Interviewer: What surface does this nanobody cover on its target, the probable bacterial endolytic peptidoglycan transglycosylase RlpA?

Designer: An alanine-rich helical stretch, the loops around it and a neighbouring strand. Structures and outcomes here are all computed, with each verdict on binding resting on a prediction and no measurement.

Interviewer: Numbering runs sequentially along each chain, with no antibody scheme. The target is: MSTGSCGASYYGEPQMTASGERFNPAAMTAAHKTLPLGSKVRVTNPNNGESVTVRINDRGPYVGGRCLDLSRAAFAAIGNIGAGVMRVKYEVLGR

The starting nanobody is: DVQLQASGGGSVQAGGSLRLSCVASQNISIFLLMGWYRQVPGSQRERVALIYSGGSQYAGSVEGRFTISRDNAKNSIYLQMNNLKPEDSAVYYCRAFVNTDYWGQGTQVTVSS

Computed backbone of the complex, before any changes:
């Protein structure tokens, strides 16, 4: 089981994901640089304790300090969309 | 602008059921996330249930007892609350999110032992 912390933001515009899916901002998905596509990740906002489980279906982000780009729905589930970026804890679950 | 109207609250004895409704002024297909939250005086509003593309999620304290659902034809989401407990007493608010949050005015749920 892998855990960590990083900055998370969210996608700007719809496009095809690395998995070949059409990006759906309403689905609980995320991008990660290296986790296998299909991986499940529990993402927690430590400031309010709220969590969401996302499926990795895309690659990125490639910005220092960030390791997850969430769908807008996933970001809004645990944070304030107006903040743009938040520090999260994450736990890689089984595929 | 989007307006949400929550209803269906009331008083019920422990073990009872209530069904909350939240009607939106616009087609709810535009929202990326909708949900139910609750608040007791003196506490922060807490997440109860979310509904989104492909699924729903629940707070641990209500899982197995509450069900969120969506009816696009009626521009509504619902919260079916079964096996109610006194600790479920609160004002329940519906939420809808697209680029910003929209909140209903709330509906009171009171569960007596």
């Amino acid at each position: 089981m892998s855990t960590g912390s990083c900055g998370a933001s969210y996608y700007g515009e719809p496009q095809m994901t690395a998995s070949g899916e059409r990006f759906n901002p309403a689905a609980m998905t995320a991008a990660h640089k290296t986790l296998p596509l299909g991986s499940k990740v529990r993402v927690t906002n430590p400031n309010n304790g709220e969590s969401v489980t996302v499926r990795i279906n895309d690659r990125g982000p490639y910005v220092g300090g960030r390791c997850l780009d969430l769908s807008r729905a996933a970001f809004a589930a645990i944070g304030n969309i107006g903040a743009g970026v938040m520090r999260v804890k994450y736990e890689v679950l089984g595929r | 602008d989007v307006q949400l109207q929550a209803s269906g609250g009331g008083s019920v004895q422990a073990g009872g059921s209530l069904r909350l409704s939240c009607v939106a002024s616009q087609n709810i297909s535009i929202f990326l996330l909708m949900g139910w939250y609750r608040q007791v005086p003196g506490s922060q509003r807490e997440r109860v249930a979310l509904i989104y593309s492909g699924g729903s999620q629940y707070a641990g304290s209500v899982e197995g007892r509450f069900t969120i659902s969506r009816d696009n034809a009626k521009n509504s989401i619902y919260l079916q609350m079964n096996n109610l407990k006194p600790e479920d007493s609160a004002v329940y608010y519906c939420r809808a999110f697209v680029n910003t949050d929209y909140w209903g005015q709330g509906t009171q749920v009171t569960v007596s032992s």

Swaps are always in the binder. What about Y52L/Q57I, in CDR2?

Designer: Y52 rests on target M28, and Q57 on target V52. The candidate is a better predicted binder and becomes the working design. Leucine keeps the M28 contact, while isoleucine only grazes V52. In the binder's framework, Q44 gains a hydrogen bond to the target's N47 backbone, and R47 trades its salt bridge with target E50 for a backbone hydrogen bond. Binder L32 loses target R72, and binder S53 its bond to target N24. These mixed changes don't clearly explain the gain.

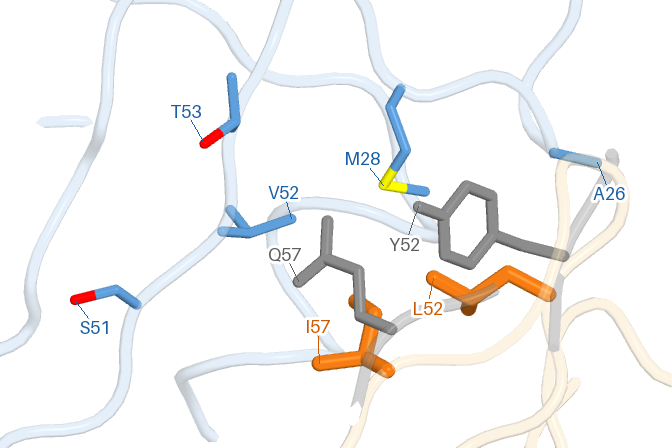
Y52L/Q57I near target M28 and V52, with old side chains gray, new ones orange and target residues blue. Here and below, any dashes link polar atoms that lie close in one sampled model; the text goes by what most predictions agree on, which may be fewer bonds.

Interviewer: And L52D/S53D?

Designer: L52 lies against target M28, and S53 hydrogen-bonds to the target's A26 backbone. This is predicted to bind far worse, and no reliable pose emerges. Adjacent carboxylates would probably be costly to strip of water beside such uncharged residues.

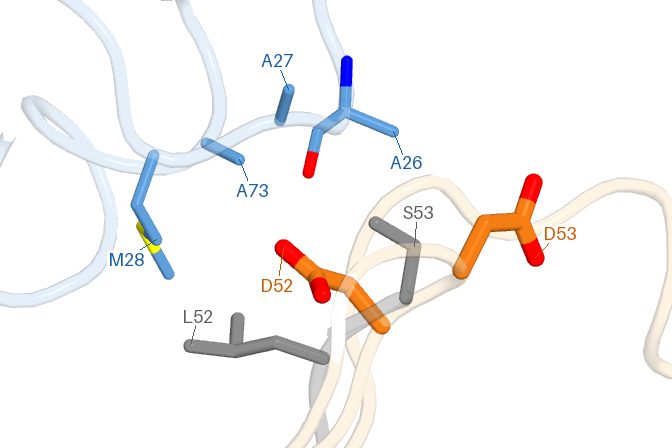
L52D/S53D beside target A26 and M28.

Interviewer: What does L32D/L33G do in CDR1?

Designer: L32 covers target P25 and A26, and L33 covers the helix at A76 and A77. The result is a predicted loss. Aspartate keeps A26 and forms a salt bridge with target R72, but glycine holds no steady contact. CDR3 adds hydrogen bonds to target G79 and R72, while its F97 leaves target I81. The new polar contacts apparently cannot repay the lost nonpolar packing.

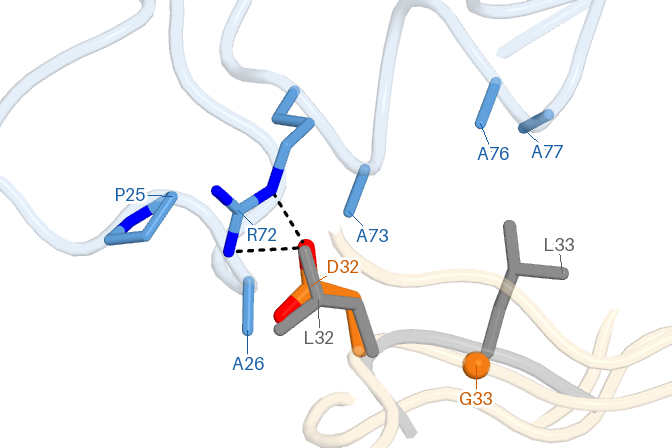
L32D/L33G with target A26, R72, A76 and A77.

Interviewer: How about S53V/N99R?

Designer: S53 has that bond to the target's A26 backbone, and N99, in CDR3, brushes target R72 and I81. The pair is predicted to be tolerated, with no real change, so the working design stays. Valine packs against A26, and arginine puts a like charge near R72. The serine's bond seems dispensable.

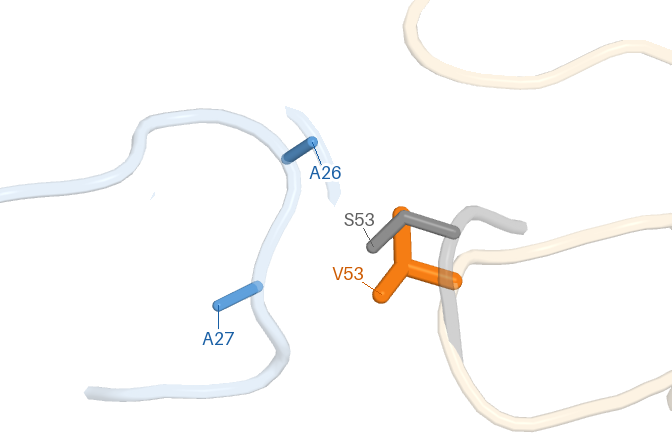
S53V next to target A26 and A27.

Interviewer: Suppose CDR3 takes R95F/F97R.

Designer: R95 hydrogen-bonds to the target's A76 backbone, and F97 leans on target R72, A76 and I81. That exchange is expected to hurt badly, leaving no trustworthy pose. Phenylalanine cannot donate the hydrogen bond, and the relocated arginine would probably face both nonpolar surface and the positive R72.

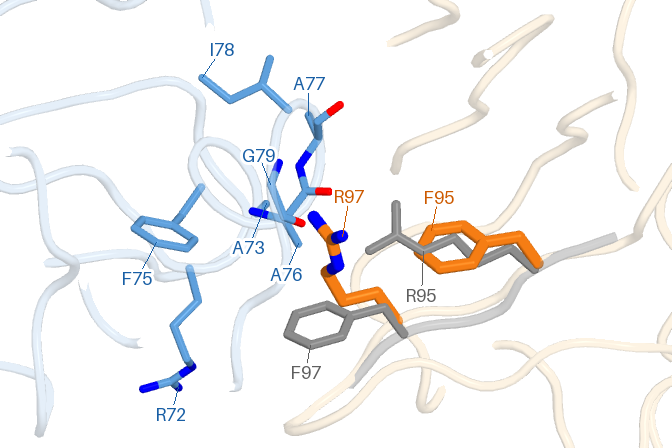
R95F/F97R laid onto the earlier design's pose, near target R72 and A76.

Interviewer: Where does L32F/I57L lead?

Designer: L32 sits on target P25 and A26, while I57 just reaches target V52. Predicted binding is about the same, and neither swap is kept. Phenylalanine covers the same residues, and leucine skims target S51. Both preserve nonpolar character, which may be why little changes.

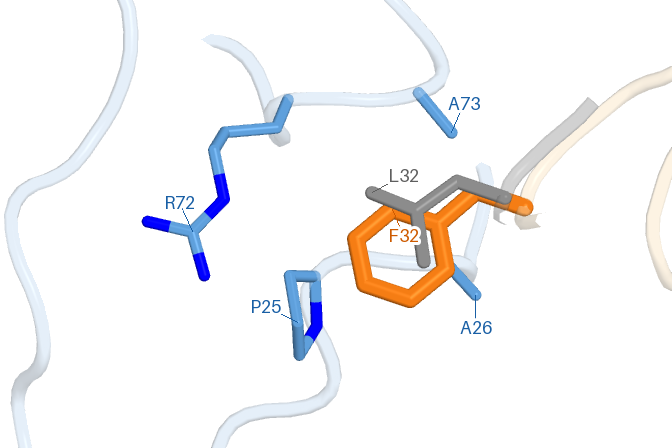
L32F by target P25 and A26.

Interviewer: And L32W/L33N?

Designer: These leucines cover target P25 and A26, and A76 and A77, respectively. Replacing them gives a large predicted loss. The pose shifts, tryptophan finds no steady partner, and asparagine bonds to the target's A26 backbone. CDR3 picks up contacts with target A73 and R72 but loses I81, and binder Q44 loses its bond to target N47. Tryptophan may be too bulky, or asparagine too polar for the alanines.

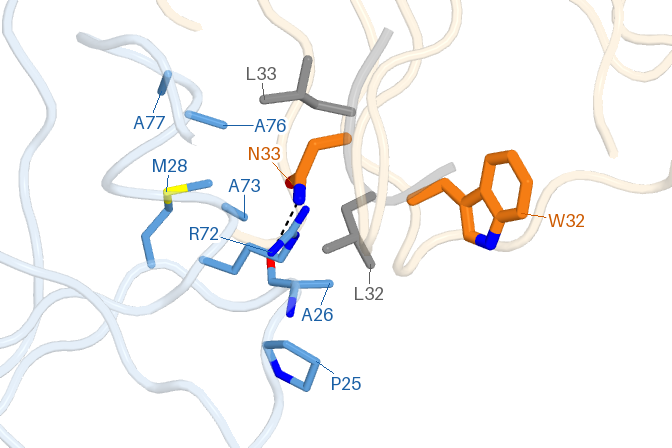
L32W/L33N with target P25, A26, A76 and A77.

Interviewer: What happens with L52N/F97L?

Designer: L52 touches target M28, and F97 spans target R72, A76 and I81. This candidate is predicted to bind better and takes over as the working design, retaining I57. Asparagine hydrogen-bonds to the target's A26 backbone, and leucine packs on I81. Binder L32 regains target R72, R95 adds a bond to the target's G79 backbone, and the N99 backbone bonds to R72. A neutral amide suits exposed backbone, and the smaller leucine may let CDR3 settle closer, but the credit cannot be divided.

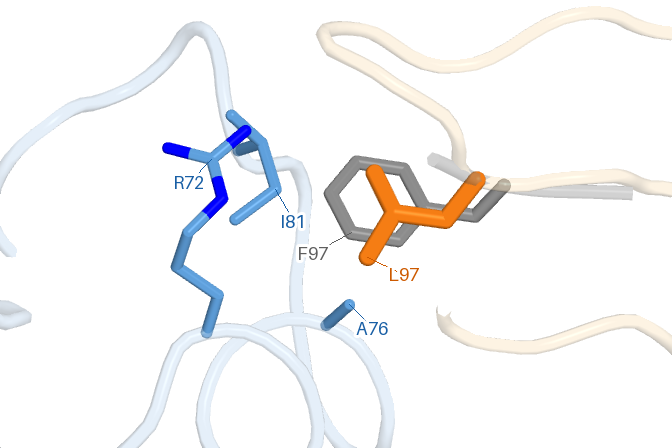
F97L among target R72, A76 and I81.

Interviewer: From there, what about L32I/R95Y?

Designer: L32 now contacts target P25 and R72, while R95 lies on target A76 and bonds to the A76 and G79 backbones. It is a poorer predicted binder. Isoleucine additionally reaches target A26 and A73, but tyrosine scarcely meets A76. Binder L97 gains target R72, Q44 loses its bond, and R47 reverts to its salt bridge with target E50. Losing arginine's hydrogen bonds plausibly outweighs the extra packing.

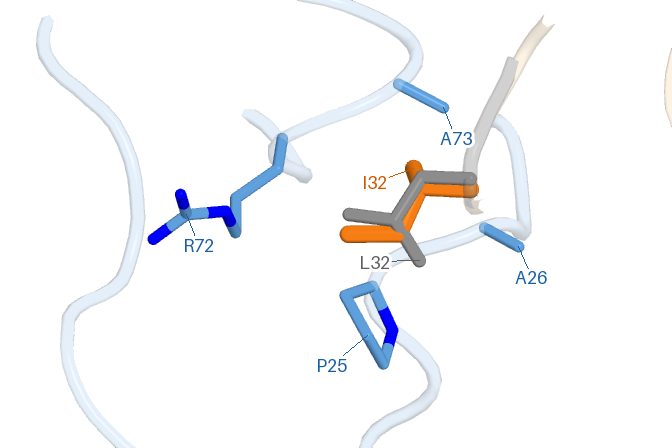
L32I with target P25, A26, R72 and A73.

Interviewer: How does L33I/N99L fare?

Designer: L33 rests on target A76, and N99 bonds through its backbone to target R72. The swaps are predicted to be severely damaging, with no dependable pose. Leucine retains the backbone atoms for that bond, so the contacts offer no simple explanation.

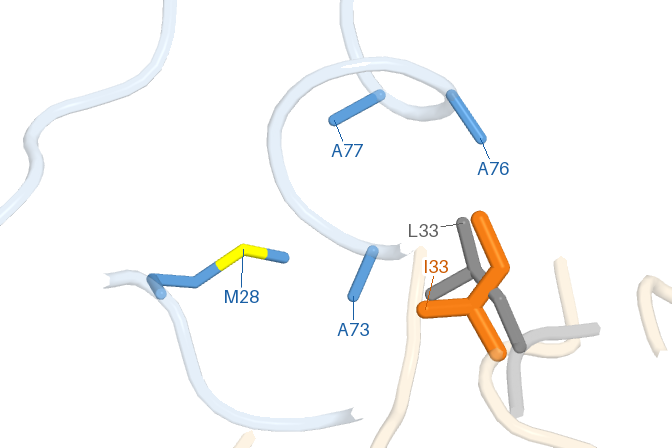
L33I near target A73, A76 and A77.

Interviewer: And L33K/L97V?

Designer: L33 meets target A76, and L97 meets target I81. A steep predicted loss follows, and the binder has no convincing placement. Lysine would bring charge against alanine methyl groups, and valine may be too short to reach I81.

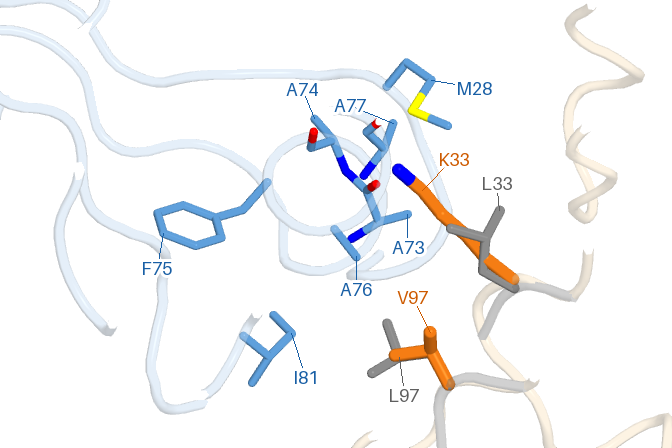
L33K/L97V laid onto the earlier design's pose, by target A76 and I81.

Interviewer: What of L33I/N99T?

Designer: The starting contacts are again L33 on target A76 and the N99 backbone with target R72. This is predicted to bind worse. Isoleucine packs on target A73 and A76, while threonine only brushes R72 and I81, without the bond. Only position 99 separates this from L33I/N99L, so threonine is the less damaging partner in the predictions, perhaps because it is polar.

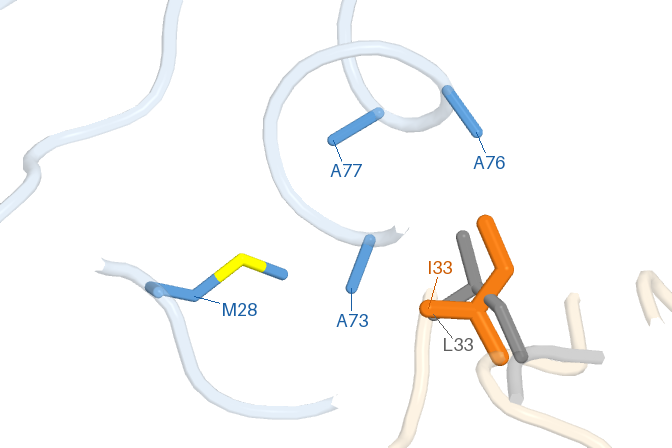
L33I beside target A73 and A76.

Interviewer: Take L33Y/R95S.

Designer: Both old residues touch target A76, with R95 also bonding to the A76 and G79 backbones. The candidate is a much poorer predicted binder, lacking a credible pose. Tyrosine may crowd the helix, and serine is probably too short to replace arginine's bonds.

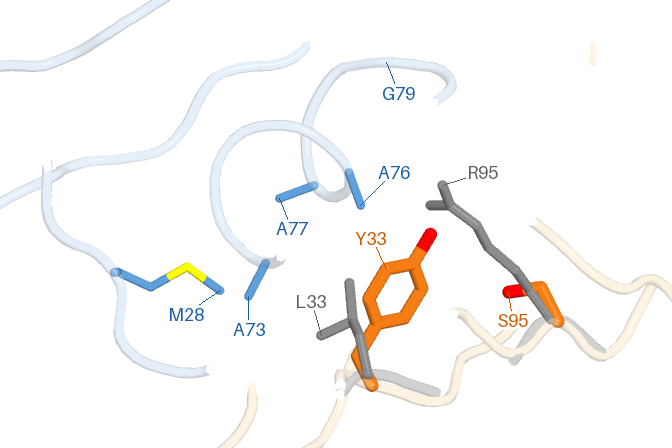
L33Y/R95S laid onto the earlier design's pose, near target A76 and G79.

Interviewer: What comes of R95T/V98E?

Designer: R95 holds the target backbone at A76 and G79, whereas V98 hardly touches target R72. The change is expected to hurt greatly, and no pose can be trusted. Glutamate could in principle pair with R72, but threonine lacks arginine's reach, which I suspect matters more.

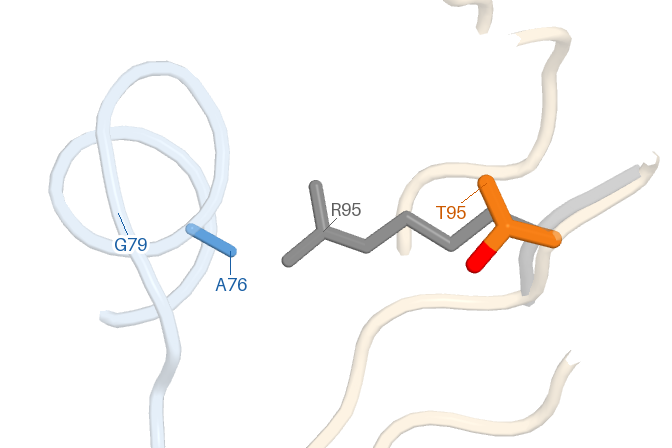
R95T laid onto the earlier design's pose, with target A76 and G79.

Interviewer: And L33P/I57T?

Designer: L33 packs against target A76, and I57 lightly touches target M28 and V52. Here the predicted loss is large, with no reliable pose. Proline removes a backbone NH and may distort CDR1, a likelier cause than altering the marginal contact at 57.

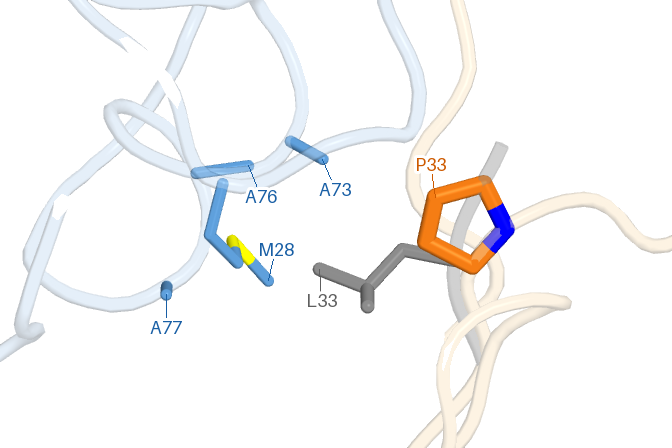
L33P/I57T laid onto the earlier design's pose, near target M28 and A76.

Interviewer: How about N52K/I57K?

Designer: N52 bonds to the target's A26 backbone, and I57 skims target M28 and V52. The pair is predicted to be highly damaging, and the binding pose becomes uncertain. Long, charged lysines probably fit poorly around methionine and valine.

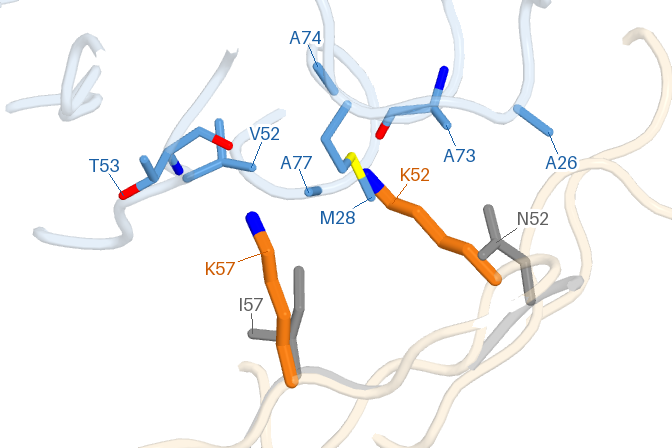
N52K/I57K laid onto the earlier design's pose, by target A26, M28 and V52.

Interviewer: And L97K/D101E?

Designer: L97 sits against target I81, and D101, also in CDR3, grazes target N80 and I81. This is predicted to bind much worse, without a dependable pose. The acidic swap is conservative, so suspicion falls on lysine, which replaces a nonpolar contact with a positive charge near target R72.

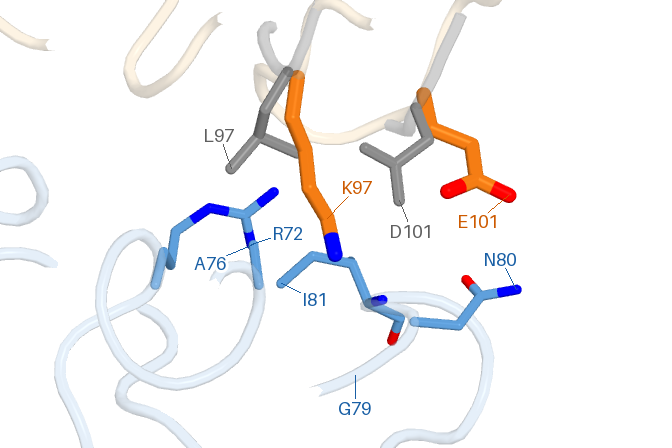
L97K/D101E laid onto the earlier design's pose, with target R72, N80 and I81.

Interviewer: Which design comes out best overall?

Designer: The one carrying Y52N/Q57I/F97L relative to the start. It is predicted to bind far better than the original, though its modelled interface is only moderately confident. Its sequence is: DVQLQASGGGSVQAGGSLRLSCVASQNISIFLLMGWYRQVPGSQRERVALINSGGSIYAGSVEGRFTISRDNAKNSIYLQMNNLKPEDSAVYYCRALVNTDYWGQGTQVTVSS

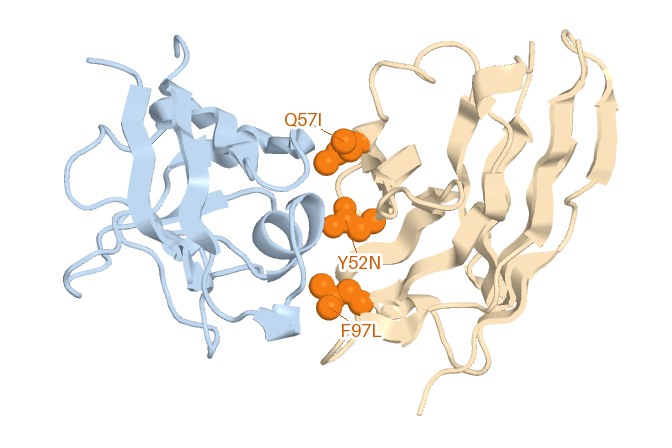
The final complex, with the target pale blue, the binder pale orange and side chains that differ from the start as orange spheres.

Interviewer: So what does this target want from a binder?

Designer: The predictions favor moderately sized nonpolar side chains on its nonpolar patches, with hydrogen bonds to its exposed backbone. That means leucine at binder 33 against target A76, leucine at 97 against I81, and leucine, or possibly phenylalanine, at 32 over P25. They favor arginine at 95, reaching the target's A76 and G79 backbones, and neutral asparagine at 52, reaching A26. The binder's N99 backbone holds target R72, its L50 covers A77, and its framework Q44 and R47 bond around target N47, E50 and S51, although those framework residues and L50 are never varied. Positions 53 and 57 look more permissive.

Because swaps come in pairs, individual blame remains an inference. Still, the predictions argue against replacing L33 or R95, putting charge at 52 or 97, or giving up nonpolar packing for a salt bridge with target R72.